Mutational analysis of a minibinder against a DUF4625 domain-containing protein

The target was a DUF4625 domain-containing protein from Bacteroidota, or one domain of it, with the sequence: MKTTALSKHILLSCIGIMLLSTACRKIKTFPDTPYIEFVSFTKTQLQVPQKGILCIYFTDGDGDIGLKPDENDTSYNFFIDYYEKQNGNFIKIDLEGSHNARIPILNSSDYEKPLEGHIEIEIEYNNYISPFDTIQFECWLVDRAGNTSNHIFTTPIIVEK

The starting design was a 64-residue minibinder with the sequence: MPDVFVPVEETPENAGQVIIAYPLDEEEDEEFIARMEALGYRRLNDEEAEEYLKAREERRKKYQ

At the starting site, the binder's second strand and the following loop formed backbone hydrogen bonds with target E116, H118 and E120. On one side, binder I19 and the first helix covered the target loop from P104 to S108. On the other, the second helix and tail reached target T42, I53 and E120. All complexes were modelled, and the binding outcomes were predicted from them rather than measured. Each trial mutated the best design so far, called the reference, and was compared with it. Mutations always refer to the binder.

Trial 1 introduced A21L+R35Q. Binder A21 had only grazed target L115 to G117, while R35, in the first helix, rested against target S108. With both mutations in place, the binder was predicted to outbind the starting design, and it became the reference. L21 reached target F58, and Q35 formed a hydrogen bond to the backbone of target N107. Either the added hydrophobic contact or the polar anchor could have been responsible.

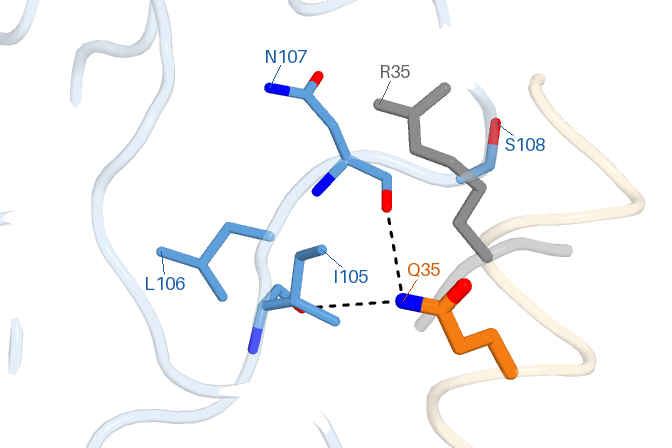
R35Q beside target I105 to S108, with the old side chain in gray, the new one in orange and target residues in blue. Throughout, dashed lines are the polar contacts of just the one model drawn; the text goes by what most predictions agree on, which may be fewer bonds.

Trial 2 tested I19W+F32V. Binder I19 had lain against target P104 and L106, and F32 against target L106 to S108. Predicted binding worsened, and the pair was discarded. W19 added contacts with target F58, I103 and I119, but V32 merely brushed target L115. Lost coverage of the loop or the bulk of tryptophan may have outweighed those additions.

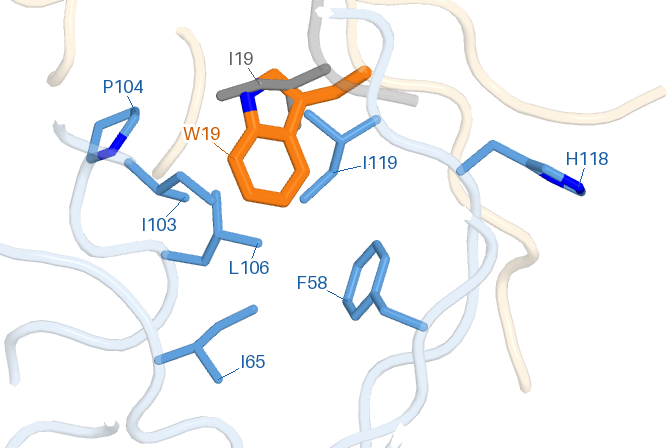
I19W among target F58, I103, P104, L106 and I119.

Trial 3 combined Q17L+Y22I, at opposite ends of the pairing segment. Q17 had hydrogen-bonded to the backbone of target R102, and Y22 had covered target E116 to H118, with a hydrogen bond to the histidine. Carrying both mutations, the design was predicted to be a stronger binder and became the reference. L17 met target F78 and I119, while I22 kept the backbone bond to target E116 but left H118. Leucine plausibly suited its nonpolar neighbours better than glutamine had.

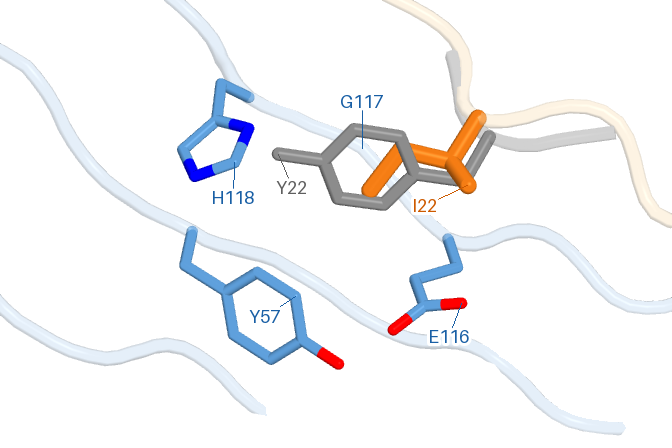
Y22I beside target E116, G117 and H118.

Trial 4 made K62R in the binder's tail, where lysine had no stable contact with the target. The prediction suggested little effect on affinity, and the reference stood. Arginine also found no lasting partner, as might be expected of a charge-preserving exchange away from the interface.

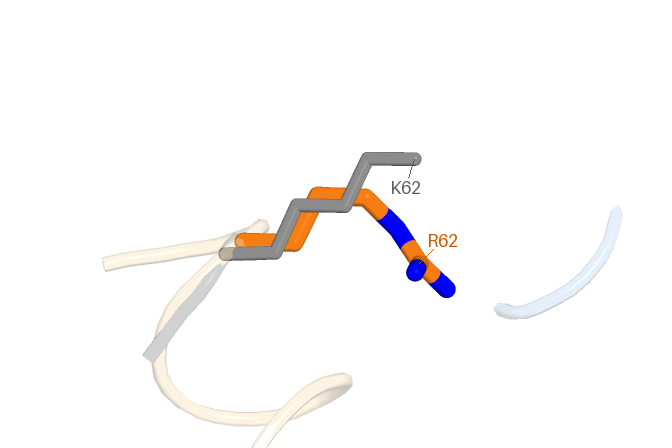
K62R, with no target residue near enough to be drawn.

Trial 5 introduced V18T+Y52K. Both original residues had hydrogen-bonded to target E120, V18 through its backbone and Y52 from the second helix. In the model, the variant performed on par with the reference and was not kept. T18 preserved the backbone bond, whereas K52 disengaged and binder R56 lost its salt bridge to target E120. These side-chain contacts therefore seemed dispensable.

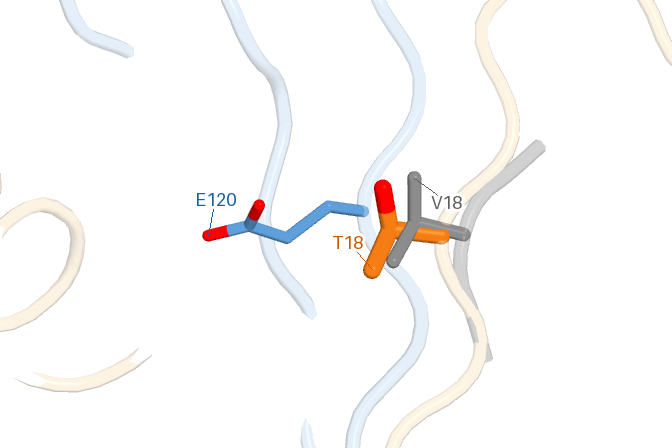
V18T beside target E120.

Trial 6 tested E13R+F32Y. Binder loop residue E13 had touched target T74 and shared a backbone hydrogen bond with target R102, while F32 covered target L106 to S108. With the pair in place, the modelled binder appeared to underperform the reference, which was retained. R13 kept the backbone bond and reached target D73 and Y76, but Y32 touched only target S108. The added hydroxyl may have drawn the ring away from target L106, although the charge reversal could also have contributed.

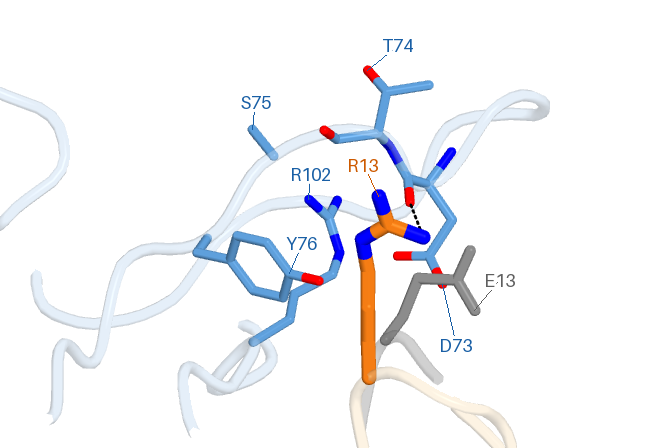
E13R near target D73, T74, Y76 and R102.

Trial 7 combined E13Y+L17Q, replacing the glutamate beside target T74 and R102 and the leucine against target F78 and I119. Computed binding worsened, and neither mutation was kept. Y13 moved to target P69, D70 and E71, giving up the backbone bond to R102. Q17 bonded to that backbone but lay among target I103, I119 and I121, probably a poor setting for a polar amide.

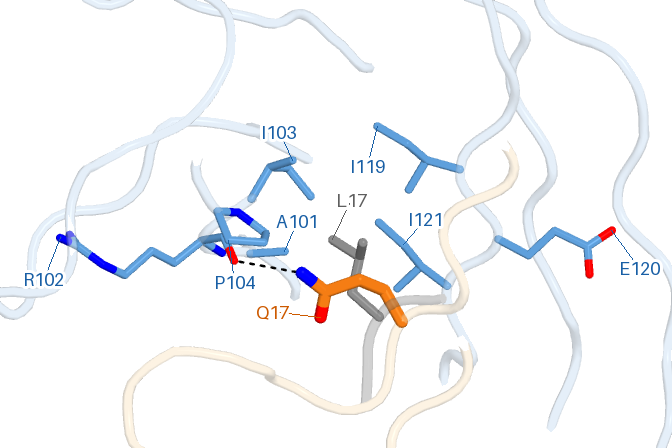
L17Q near target R102, I103, I119 and I121.

Trial 8 tested L17Q+L24P, replacing the same leucine and a loop leucine that rested on target P114. The resulting design was predicted to be a weaker binder and was set aside. Q17 made only its bond to the target R102 backbone, P24 scarcely reached target K113, and binder E13 lost its contacts. This second loss involving L17Q pointed to a hydrophobic preference at position 17, although neither trial isolated it.

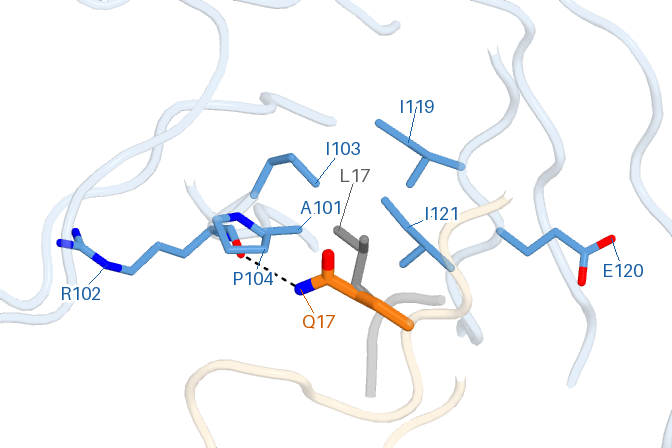
L17Q beside target A101 to P104 and I119 to I121.

Trial 9 introduced E13I+I22E. E13 had adjoined target T74 and R102, and I22 had lain over target E116 and G117. The calculation indicated no likely change in affinity, so the reference remained. I13 touched target Y76 and R102, E22 stayed against target E116, and both kept their backbone hydrogen bonds, which may have mattered more than side-chain charge.

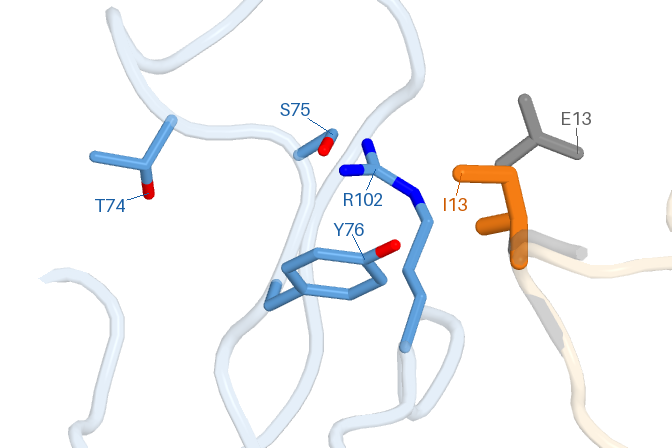
E13I near target T74, Y76 and R102.

Trial 10 made L24D, at the loop position touching target P114. The variant's predicted performance equalled that of the reference, and it was not adopted. D24 formed a salt bridge with target K113, which perhaps compensated for the lost nonpolar contact.

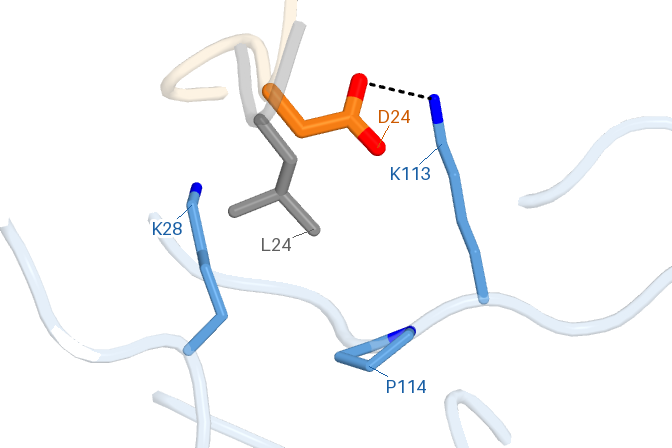
L24D near target K28, K113 and P114.

Trial 11 made I19E, replacing the strand residue seated against target P104 and L106. With this mutation in place, the binder was predicted to fall far short of the reference, which was kept. The pose shifted, with E19 now backbone-bonded to target E120 and close to its like charge, and binder I20 meeting target P104. The nonpolar patch probably could not accommodate a carboxylate, forcing the strand out of register.

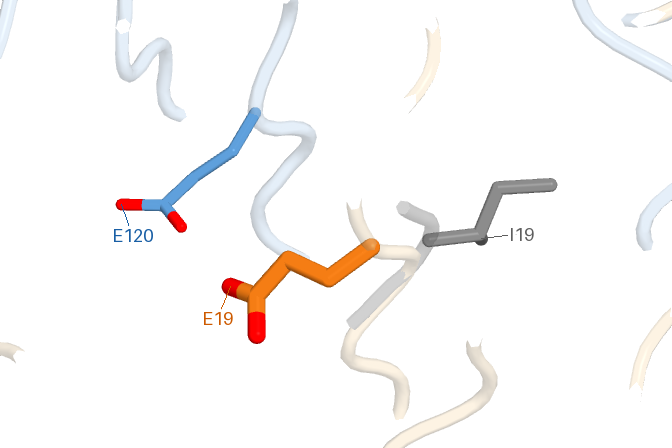
I19E near target E120, with the old binder laid onto the new pose.

Trial 12 tested L39S in the first helix, where leucine had contacted target P69 and P104. Predicted binding held, and the reference was unchanged. S39 retained only the contact with target P104, suggesting that a large hydrophobic residue was not needed here.

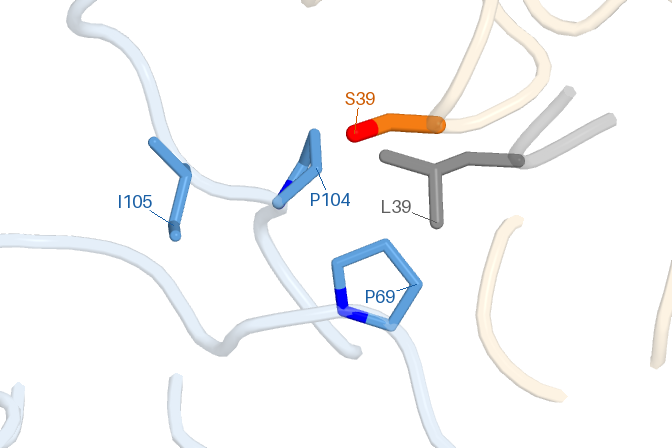
L39S near target P69, P104 and I105.

Trial 13 combined F32Q+L39W in the same helix. F32 had covered target L106 to S108, and L39 had touched target P69 and P104. Carrying both, the design was predicted to bind much like the reference and was not retained. Q32 hydrogen-bonded to the backbone of target L106, while W39 spread over target K68, P69, P104 and I105. Either gain might have offset removal of the phenyl ring.

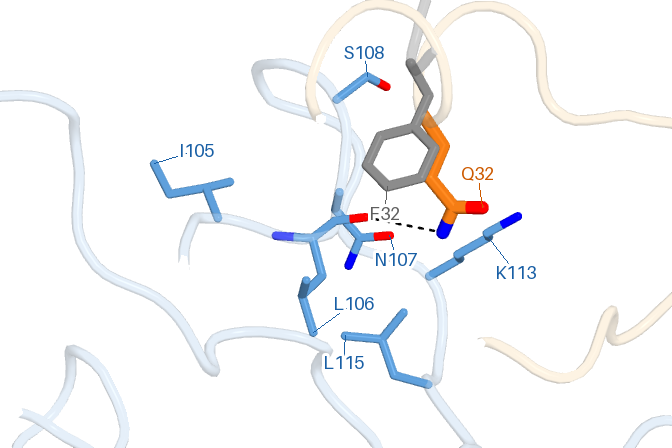
F32Q near target I105 to S108, K113 and L115.

Trial 14 made Y63F in the tail, where tyrosine had leaned on target T42 and K43. The model pointed to essentially unchanged affinity, and tyrosine stayed. F63 kept both contacts and added target L46, so the hydroxyl seemed to contribute little.

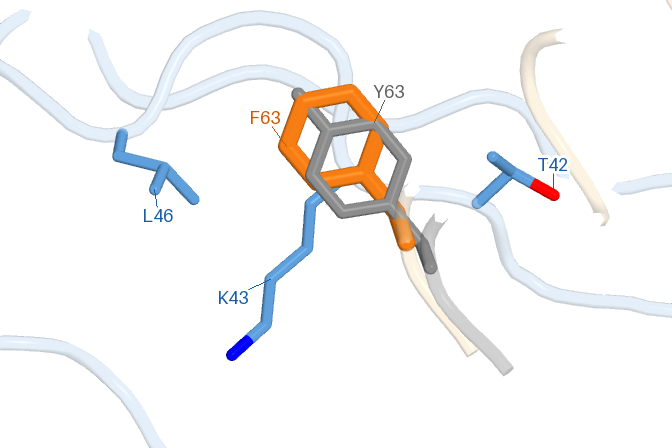
Y63F beside target T42, K43 and L46.

Trial 15 introduced I22R+R59S. I22 had contacted target E116 and G117, while R59, in the second helix, only skimmed target T42, T44, I53 and E120. The variant performed on par with the reference in the prediction and was dropped. R22 formed a salt bridge with target E116 but approached the positive target K28, so attraction and repulsion may have cancelled. S59 barely reached target T42.

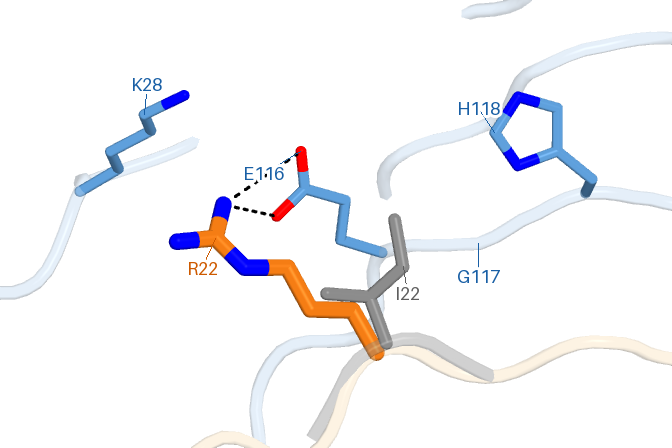
I22R near target K28 and E116 to H118.

Trial 16 tested N14F+V18R. Loop residue N14 had lightly touched target A101 and R102, and V18 had paired with the backbone of target E120. With both in place, the binder was predicted to underperform the reference by a wide margin and was rejected. F14 met target P104 and R18 formed a salt bridge with target E120, but the pose shifted and binder E13 lost its hold on target R102. The new contacts apparently came at the expense of the existing arrangement, though neither mutation could be blamed alone.

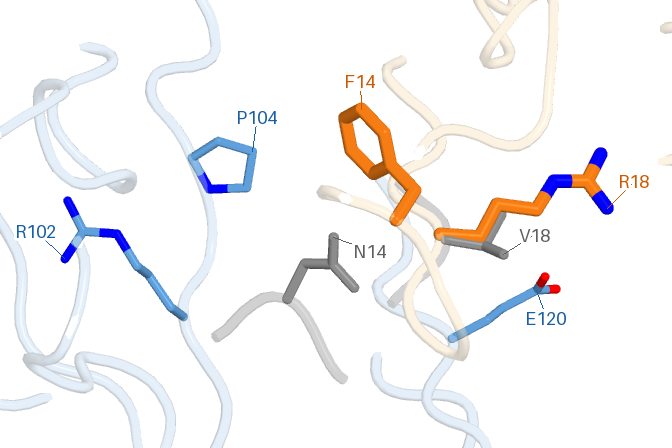
N14F+V18R near target R102, P104 and E120.

Trial 17 combined I22E+R60W. I22 had rested on target E116 and G117, while R60, in the second helix, had only glancing contact with target V39, S40 and T42. Computed binding held, and the reference stood. E22 kept its backbone bond to target E116, and W60 settled against target V39 and S40, hydrogen-bonding to the serine. These added contacts brought no evident net benefit.

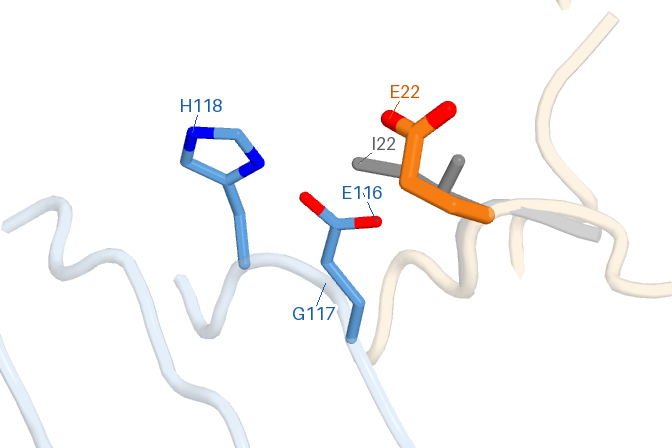
I22E beside target E116, G117 and H118.

Trial 18 made R60T, replacing that same loosely engaged arginine near target V39, S40 and T42. Carrying it, the design was predicted to be a stronger binder and became the reference. T60 sat against target V39, binder Y63 moved from target T42 to F38, and binder R56 lost its salt bridge. A compact side chain may have let the helix settle differently. Contact with target V39 could not by itself explain the gain, since tryptophan had also made it.

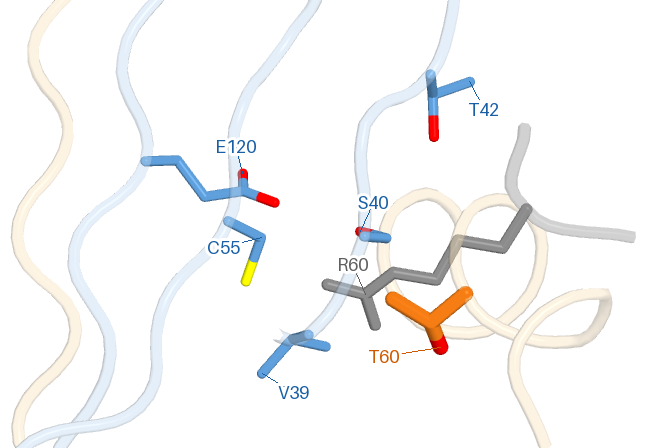
R60T near target V39, S40, T42 and C55.

Trial 19 tested R56F in the second helix, where arginine had lain across target H118 and E120 and hydrogen-bonded to the histidine. The prediction signalled little change in affinity, and arginine was kept. F56 contacted both residues and target C55, so nonpolar packing may have substituted for the hydrogen bond.

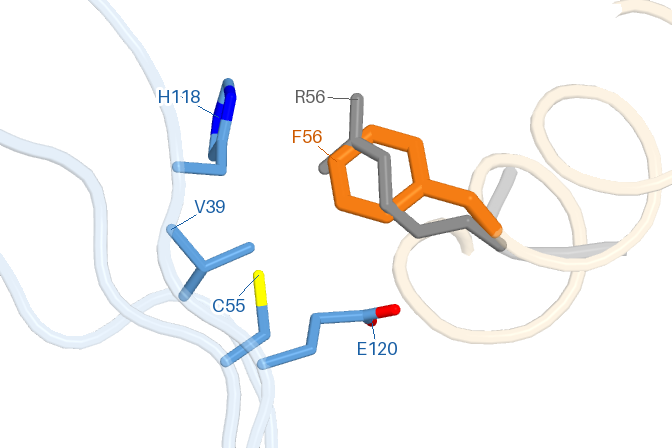
R56F near target V39, C55, H118 and E120.

The best design was that of trial 18, carrying Q17L+A21L+Y22I+R35Q+R60T. It was predicted to bind far better than the starting design, and its interface was modelled with confidence. Its sequence was: MPDVFVPVEETPENAGLVIILIPLDEEEDEEFIAQMEALGYRRLNDEEAEEYLKAREERTKKYQ

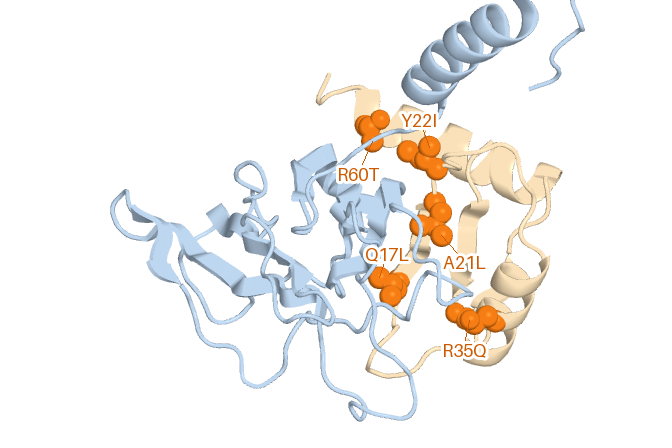
The final complex, with the target in pale blue, the binder in pale orange and side chains that differ from the start as orange spheres.

Overall, the predictions favored a binder whose positions 16, 18, 20 and 22 paired through the backbone with target E122, E120, H118 and E116, supported by hydrophobic side chains. The clearest preference was at position 19, where isoleucine covered target P104 and L106. Leucine was probably preferred at 17, near target I103 and I121. Phenylalanine at 32 suited the target loop from L106 to S108, although glutamine was tolerated alongside W39. Binder L21 and Q35 were favored as a pair, and threonine at 60, facing target V39, gave the only gain traced to a single mutation.

Binder positions 22, 39, 52, 56, 59, 62 and 63 tolerated the substitutions tried, and variants whose new side chain formed a salt bridge showed no predicted gain. The predictions most strongly disfavored a negative charge at 19 and the N14F+V18R pair, both of which shifted the pose. They also disfavored, with less certain attribution, the combinations that returned glutamine to 17 or pulled position 32 away from target L106.